A nanobody against a Streptomyces SH3 domain-containing protein

A surface made of short strands and loops, rich in small and polar residues, gives a binder little to bury. Nonpolar groups are scattered, and each hydrogen bond has to compete with water. That was the problem at this site on an SH3 domain-containing protein from an unclassified Streptomyces, whose sequence here may be just one domain. All structures and binding outcomes below were computed, and none came from an assay.

Target sequence: MRALGKMASVGVLAAGLVVATTPSASAAVSGAFGNVSWNVRASASTDSTVLARISPSGSVPCWTATCTGRVTGGYYKCAHETETYNTWTPLNYKGRKGWVADRCVTLGRIA

Starting nanobody (VHH): DVQLQASGGGSVQAGGSLRLSCVASQNLSSNTLMGWYRQVPGSQRERVALILNDNYAYAGSVEGRFTISRDNAKNSIYLQMNNLKPEDSAVYYCRAFSYKEYWGQGTQVTVSS

The predicted pose of the binder on its target:
């Protein structure tokens, strides 16, 4: 009587090579943040309604996943600057499309 | 007044890596915008990377190669620089925006081809 027992009950996971992932510096630009309070506006103009005032600790996602859709809009100056700008980036403020004077904030990866 | 102490510069061959450190003399909250700038002689300082809380941004020329991070327990920010190119050679400065802005002394990065 020939008995061949194979112990297949021990699931030994192969020791995987632990590849240390480098922090991704290629993460897409996804939102806006700033070092002073800033506004999300209803349209690309300082004459439009302020939808929200964002504190320096706050951030707002861009309307698109990669912060596309920059337009030329109304002129503005950033605090303590003399130069005027007119570029605006659309944001997703709690599901509503809004706009930021994008030279006055940082567009980057947000949490 | 806050003092910023930058370190970690040096010489490296193209394709190499360096990690810069910047320690603040006082506790700076994660709500403090901080970052790295660089300058070659005869040019203005250019922004390399910024961090505020868990938000960050990079200059296009370093995106995918450099990573900014913050360790609030050590009052420090870091810049991990991978795949360095000769064009990355510069003096690197850390900066903090508090009630006023603060600059560290520079640390030299030299990348040889």
């Amino acid at each position: 009587m020939r008995a061949l027992g194979k112990m297949a009950s021990v699931g030994v996971l192969a020791a995987g090579l632990v590849v240390a992932t480098t922090p991704s510096a290629s993460a897409a630009v996804s939102g806006a943040f700033g070092n002073v309070s800033w506004n999300v506006r209803a349209s690309a103009s300082t004459d439009s309604t302020v939808l929200a005032r964002i504190s320096p600790s706050g951030s707002v996602p861009c309307w698109t996943a990669t912060c596309t859709g920059r337009v030329t809009g109304g002129y503005y100056k950033c605090a303590h600057e003399t130069e005027t700008y007119n570029t605006w980036t659309p944001l997703n403020y709690k599901g509503r499309k809004g706009w930021v004077a994008d030279r006055c904030v940082t567009l980057g990866r947000i949490a | 007044d806050v003092q910023l102490q930058a370190s970690g510069g040096g010489s490296v061959q193209a394709g190499g890596s360096l990690r810069l450190s910047c320690v603040a003399s006082q506790n700076l909250s994660s709500n403090t915008l901080m970052g790295w700038y660089r300058q070659v002689p005869g040019s203005q300082r250019e922004r390399v990377a910024l961090i505020l809380n868990d938000n960050y941004a990079y200059a296009g020329s370093v995106e995918g190669r450099f990573t900014i991070s913050r360790d609030n327990a050590k009052n420090s920010i870091y810049l991990q620089m991978n795949n360095l190119k000769p064009e990355d050679s510069a003096v690197y400065y850390c900066r903090a925006f508090s009630y006023k802005e603060y600059w560290g002394q520079g640390t030299q990065v030299t990348v040889s081809s």

Residues are numbered sequentially along each chain, not by an antibody scheme, and all mutations were in the binder. At the start, CDR1 residues N31 and L33 lay against target S57 and N35, respectively. In CDR2, L52 and N55 met target F33, D54 met target A111, and Y56 paired its backbone with that of target R109. Each mutant was compared with the working design, the best one up to that point.

The status of N55W with A57S was a large drop in predicted affinity. Binder N55 had rested on target F33 and I110 and hydrogen-bonded to the A111 backbone, while A57 grazed target F33 and the T106 to G108 strand. The mutant could not be placed reliably. A bulky indole may not fit where the small amide did, though the serine could also have contributed.

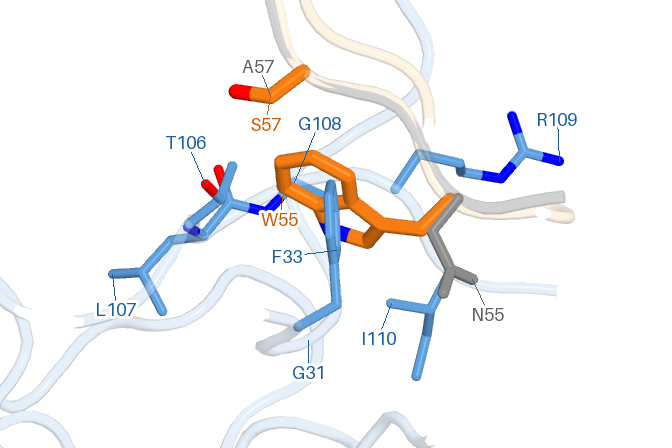
N55W and A57S are laid onto the earlier pose near target F33 and T106 to I110, with old side chains gray, new ones orange and target residues blue. The close-ups each come from a single predicted structure, whose polar contacts are dashed; the text counts only contacts that most of the models share.

The mutant carrying L33F, N55G, Y56N and Y58M was predicted to engage the target far less strongly than the working design. No dependable pose emerged. It had lost the N55 amide and the Y56 ring that lay on target R109, and had a bulkier residue facing target N35. Y58 had made no lasting contact, so the other changes were likelier causes.

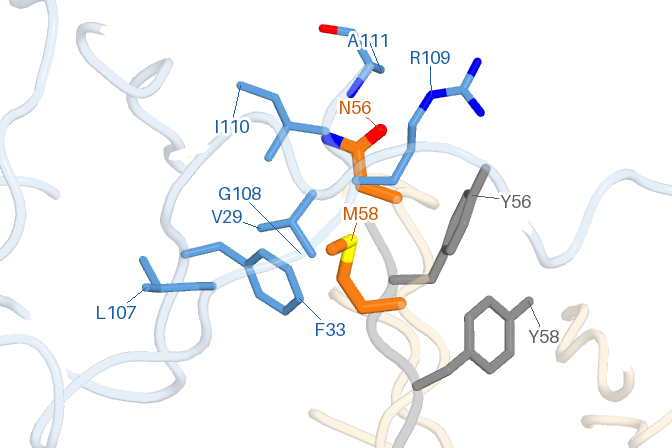
Y56N and Y58M are overlaid on the earlier pose near target F33 and L107 to A111.

Versus the working design, the mutant with Y56W and A57P was probably a much weaker binder. Its position on the target was uncertain. Proline lacks an amide hydrogen and restricts the chain, so it may have disturbed the neighboring backbone bond to target R109, but its effect was not separated from the tryptophan's.

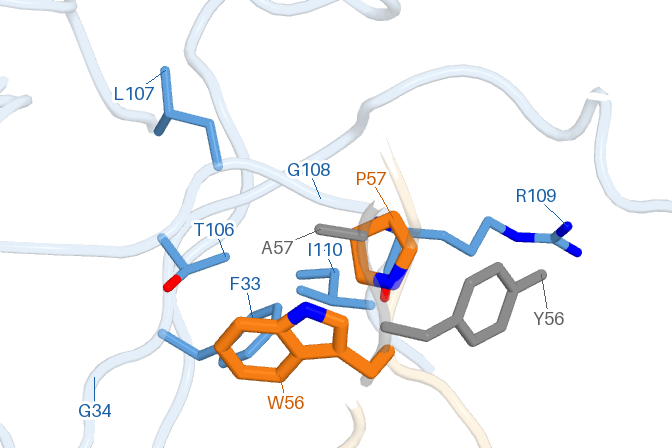
Y56W and A57P are overlaid on the earlier pose beside target F33 and T106 to I110.

Incorporating N53R and S98N greatly boosted predicted affinity. Where N53 had only brushed target S57, the longer arginine packed against it, and N98 reached lightly to target N35, where serine had made no steady contact. The pose shifted, bringing binder L52 against target N35 and letting the F97 backbone hydrogen-bond to it. Engaging CDR3 may have mattered as much as either side chain. This mutant became the working design.

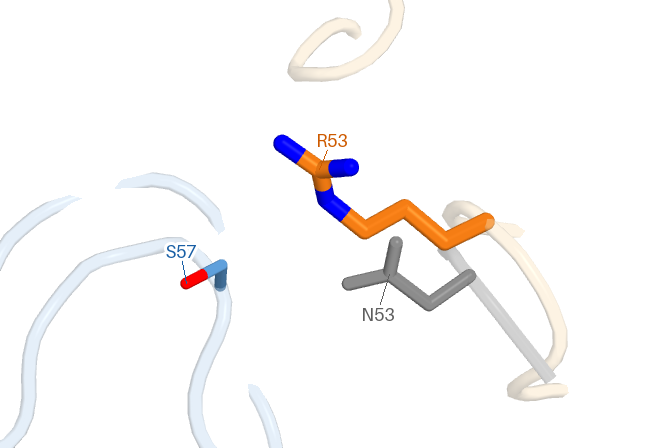
N53R is shown with target S57.

The status of L33K was diminished predicted affinity. Lysine lay against target N35 as leucine had, and binder L50 gained contact with target F33, so the contacts did not explain the decline. One possibility was the cost of partly burying a charge beside a neutral amide.

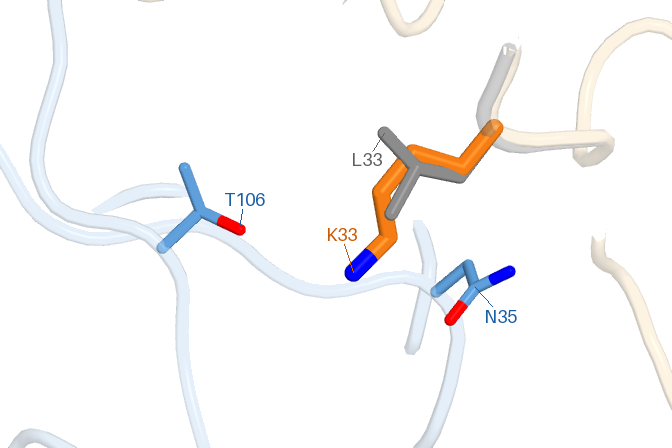
L33K is shown near target N35 and T106, with the old binder laid onto the new pose.

The mutant with Y56W and N98Q engaged the target less strongly in the prediction. Tryptophan kept the packing and backbone bond with target R109 and also reached target P23, A25 and A28, while Q98 skimmed target N35 as N98 had. A larger footprint thus brought no net gain. Since tryptophan allowed a pose here, proline became the likelier culprit in the earlier pairing.

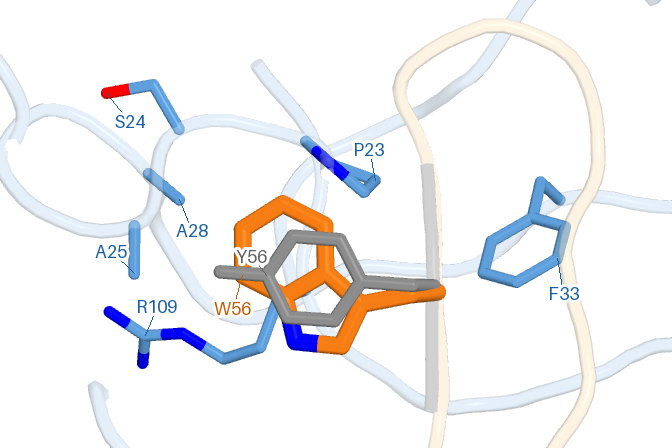
Y56W is shown near target P23, A25, A28 and R109, with the old binder laid onto the new pose.

Versus the working design, the mutant with L33F, L50E, Y56K and A57D was probably far weaker. It yielded no trustworthy pose. L50 and A57 had sat by target T106, so the mutations put acids against an uncharged stretch of strand, while K56 brought a positive charge toward target R109. Any of these, or the larger ring at binder position 33, could have been costly.

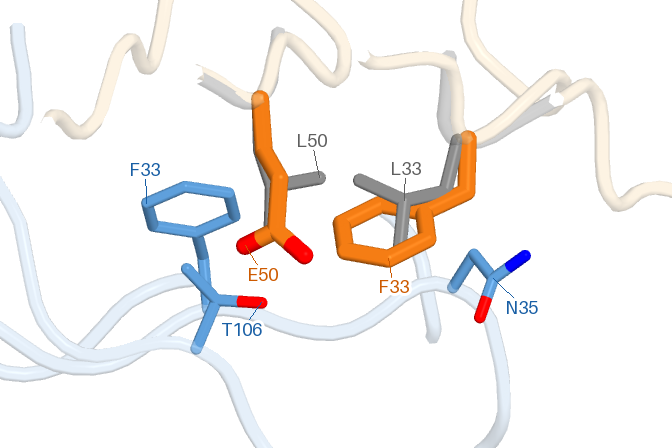
L33F and L50E are overlaid on the earlier pose near target F33, N35 and T106.

Incorporating F97G raised predicted affinity. F97 had packed on target N35 and bonded to it through its backbone, whereas glycine barely reached it. The pose shifted, however, and binder N98 now hydrogen-bonded through its own backbone to target N35, and also to that residue's backbone. Binder N31 packed on target S57, while L52 left N35. Removing the ring probably let CDR3 settle into better hydrogen-bonding geometry. The mutation joined the working design.

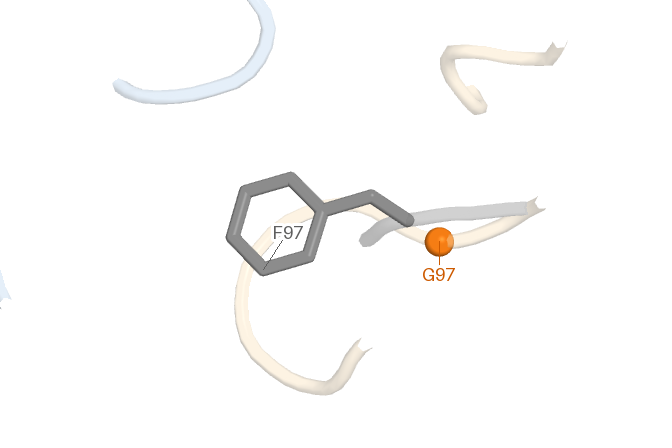
F97G is shown with the old binder laid onto the new pose, and no target residue is near enough to be drawn.

The status of L52F with Y99L was sharply diminished predicted affinity. L52 had covered target F33 and G34, and phenylalanine instead met F33, N35 and P56. L99 kept the tyrosine's contact with target V36 and added H80. As the pose moved, binder N31 left target S57, and N98 traded its bond to the target N35 backbone for another to the same residue. The extra packing apparently did not repay that rearrangement.

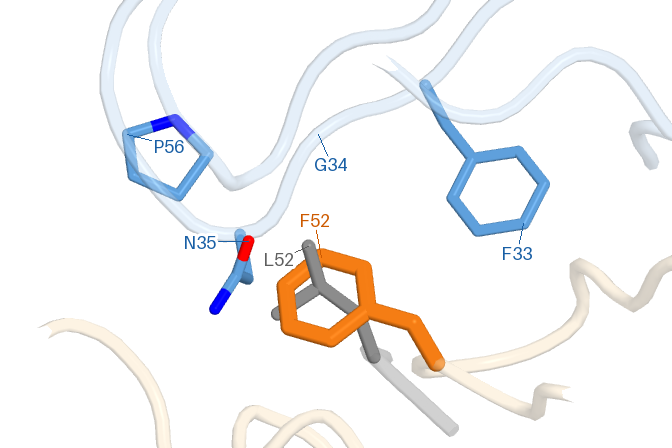
L52F is shown among target F33, G34, N35 and P56.

The Y99N mutant was predicted to engage the target less strongly than the working design. Tyrosine had rested on target V36, which the small polar asparagine scarcely reached. The pose shifted, binder L52 lost target G34, and N98 again lost its bond to the target N35 backbone. The ring therefore seemed to help hold CDR3 in place.

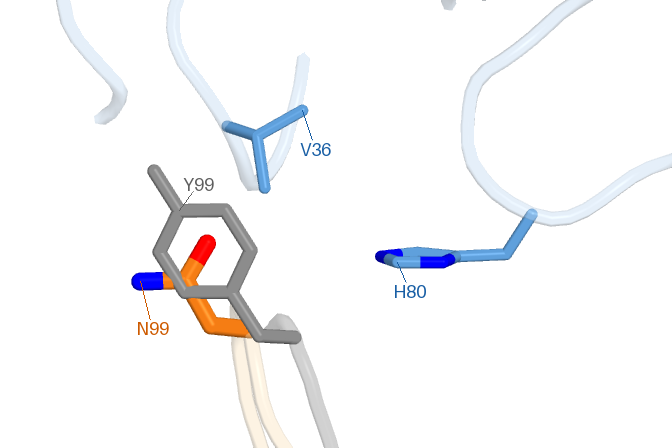
Y99N is shown with target V36 and H80.

Versus the working design, the L52P mutant was probably much the weaker binder. Leucine had supplied nonpolar cover for target F33 and G34, and with proline no pose could be assigned with confidence. The shorter side chain and constrained backbone may both have undermined CDR2.

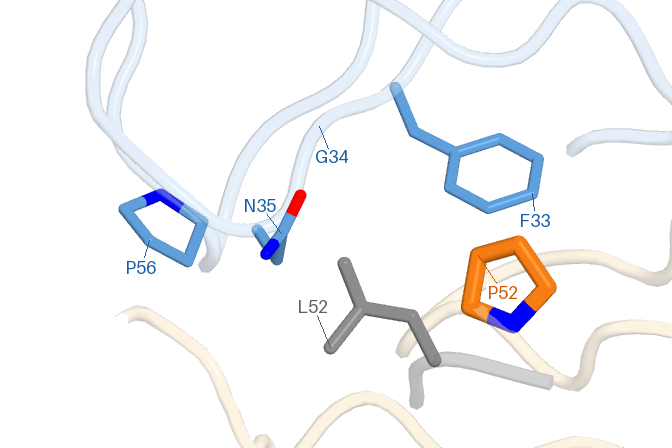
L52P is overlaid on the earlier pose near target F33, G34, N35 and P56.

Incorporating D54S left predicted affinity about the same. Both residues made only glancing contact with target R109 and A111, suggesting that the aspartate gained little from the nearby arginine. The working design kept D54.

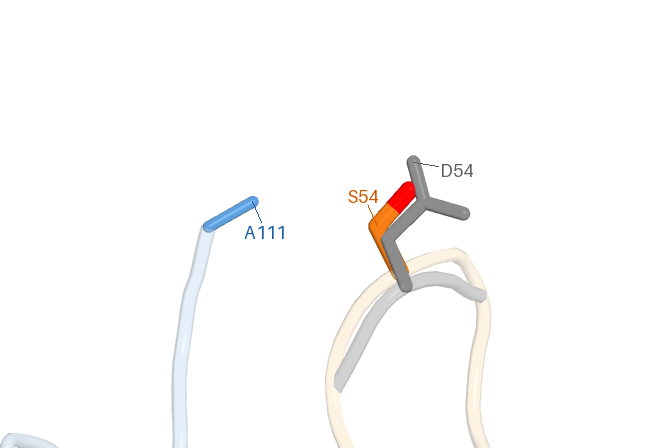
D54S is shown beside target A111.

The status of L33Q, D54E, Y58L and K100S together was improved predicted affinity. Q33 kept the packing on target N35, offering a neutral amide to a polar neighbor, and the longer E54 settled against target A111. L58 brushed target M1, where tyrosine had no lasting contact, and position 100 stayed clear of the target. Binder L52 regained target N35, and the G97 backbone hydrogen-bonded to it. No single mutation could be credited, and all four entered the working design.

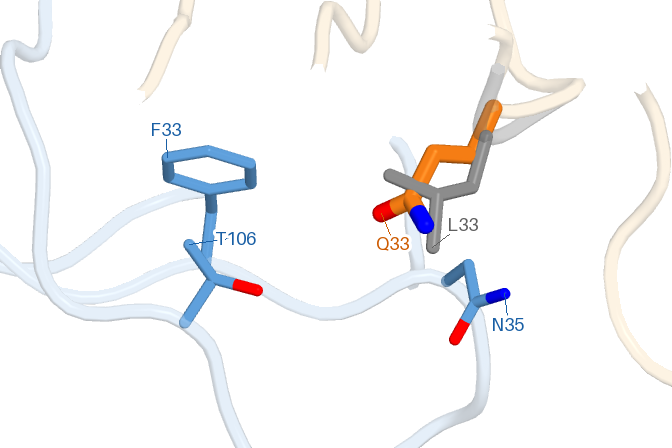
L33Q is shown near target F33, N35 and T106.

The E54R mutant was predicted to engage the target about as strongly as the working design. Arginine lay on target A111 as glutamate had. With charge reversal making so little difference, this position was probably largely exposed to solvent. E54 stayed.

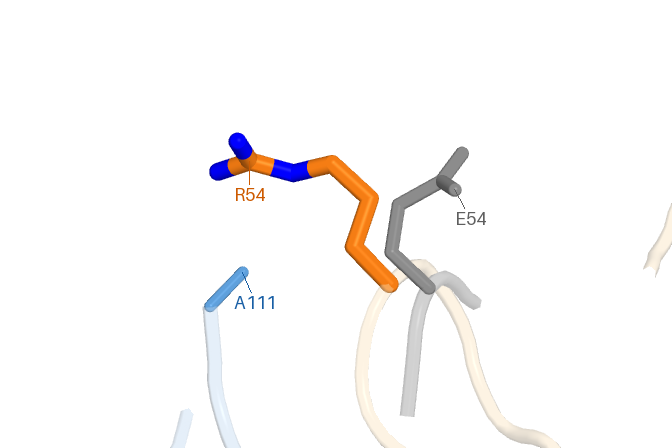
E54R is shown beside target A111.

Versus the working design, the mutant with N55D and N98Y was probably far weaker. It had no reliable pose. Aspartate matches asparagine in size but cannot donate a side-chain hydrogen bond, a likely problem at the target A111 backbone. Tyrosine meanwhile replaced the compact residue bonded to target N35, so either anchor could have failed.

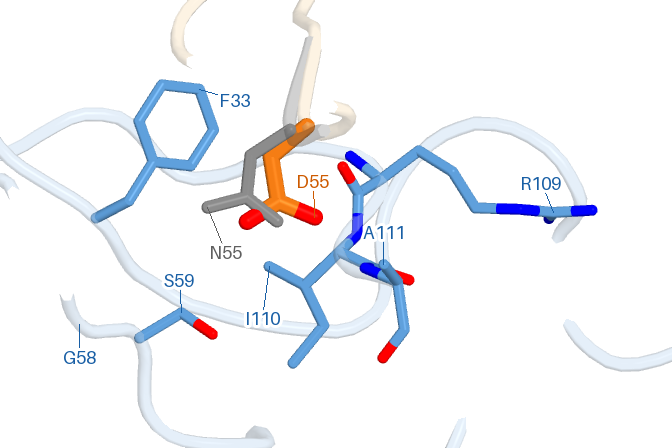
N55D is overlaid on the earlier pose near target F33, I110 and A111.

Incorporating Y56G greatly reduced predicted affinity. The model no longer placed the binder with confidence. Glycine could in principle still pair with the target R109 backbone, so the tyrosine side chain probably mattered by packing against the arginine and steadying the local chain.

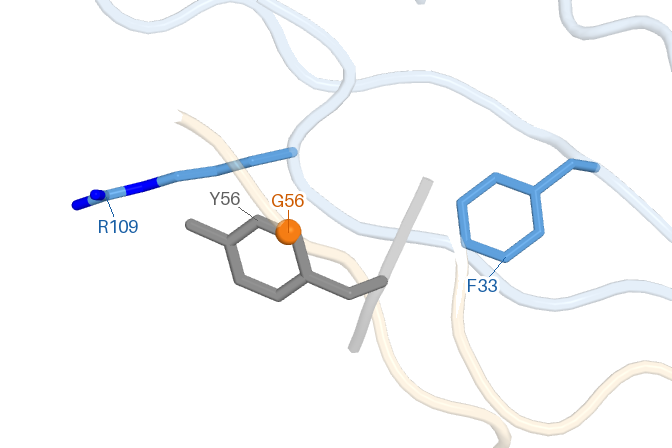
Y56G is shown with target F33 and R109.

The status of N55R, A57D, N98Y and E101S together was a steep fall in predicted affinity. No credible pose was found. The mutant replaced both asparagines that bonded to target backbone and put an acid by the target T106 to G108 strand. E101 had made no steady contact and seemed the least likely cause.

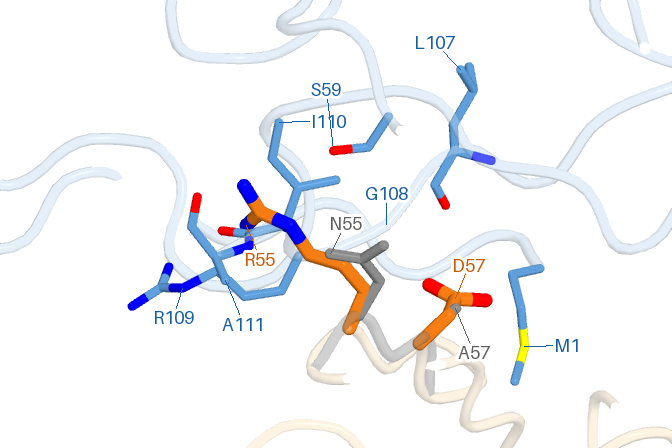
N55R and A57D are overlaid on the earlier pose near target L107 to A111.

The best design overall carried L33Q, N53R, D54E, Y58L, F97G, S98N and K100S. It had a confidently modelled interface and was predicted to bind far better than the starting nanobody.

Final sequence: DVQLQASGGGSVQAGGSLRLSCVASQNLSSNTQMGWYRQVPGSQRERVALILRENYALAGSVEGRFTISRDNAKNSIYLQMNNLKPEDSAVYYCRAGNYSEYWGQGTQVTVSS

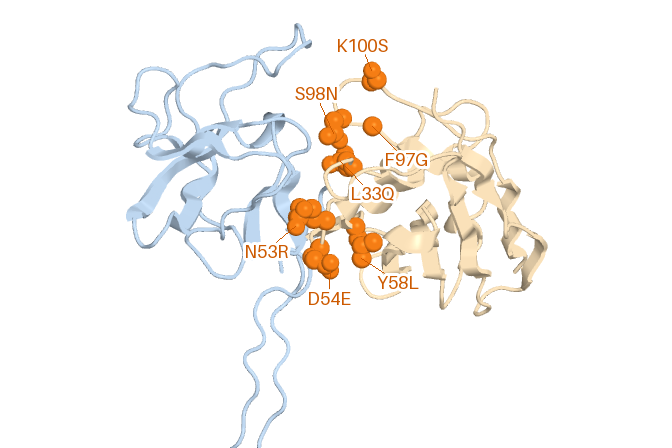
The final complex is shown with the target pale blue, the binder pale orange and side chains that differ from the start as orange spheres.

The predictions favored a binder that held two parts of this target through backbone hydrogen bonds supported by modest packing. At target R109 to A111, they favored a neutral amide at binder position 55 and tyrosine at 56, although N55 was never changed alone. Around target F33 to V36, they favored leucine at 52, glycine at 97 and tyrosine at 99, with asparagine at 98 bonding to target N35. Arginine at 53, against target S57, and glutamine at 33 each arrived in a favorable combination, while position 54 tolerated either charge or none.

The predictions disfavored proline at binder position 52, glycine at 56, lysine at 33 and asparagine at 99. Proline at 57, acids facing the target T106 strand and bulkier replacements at 33, 52, 55 or 98 appeared only in unfavorable combinations, so the case against each was less direct. Added contact was not enough in itself, and the most favorable designs were those in which CDR3 bonded to target N35 while CDR2 kept its hold.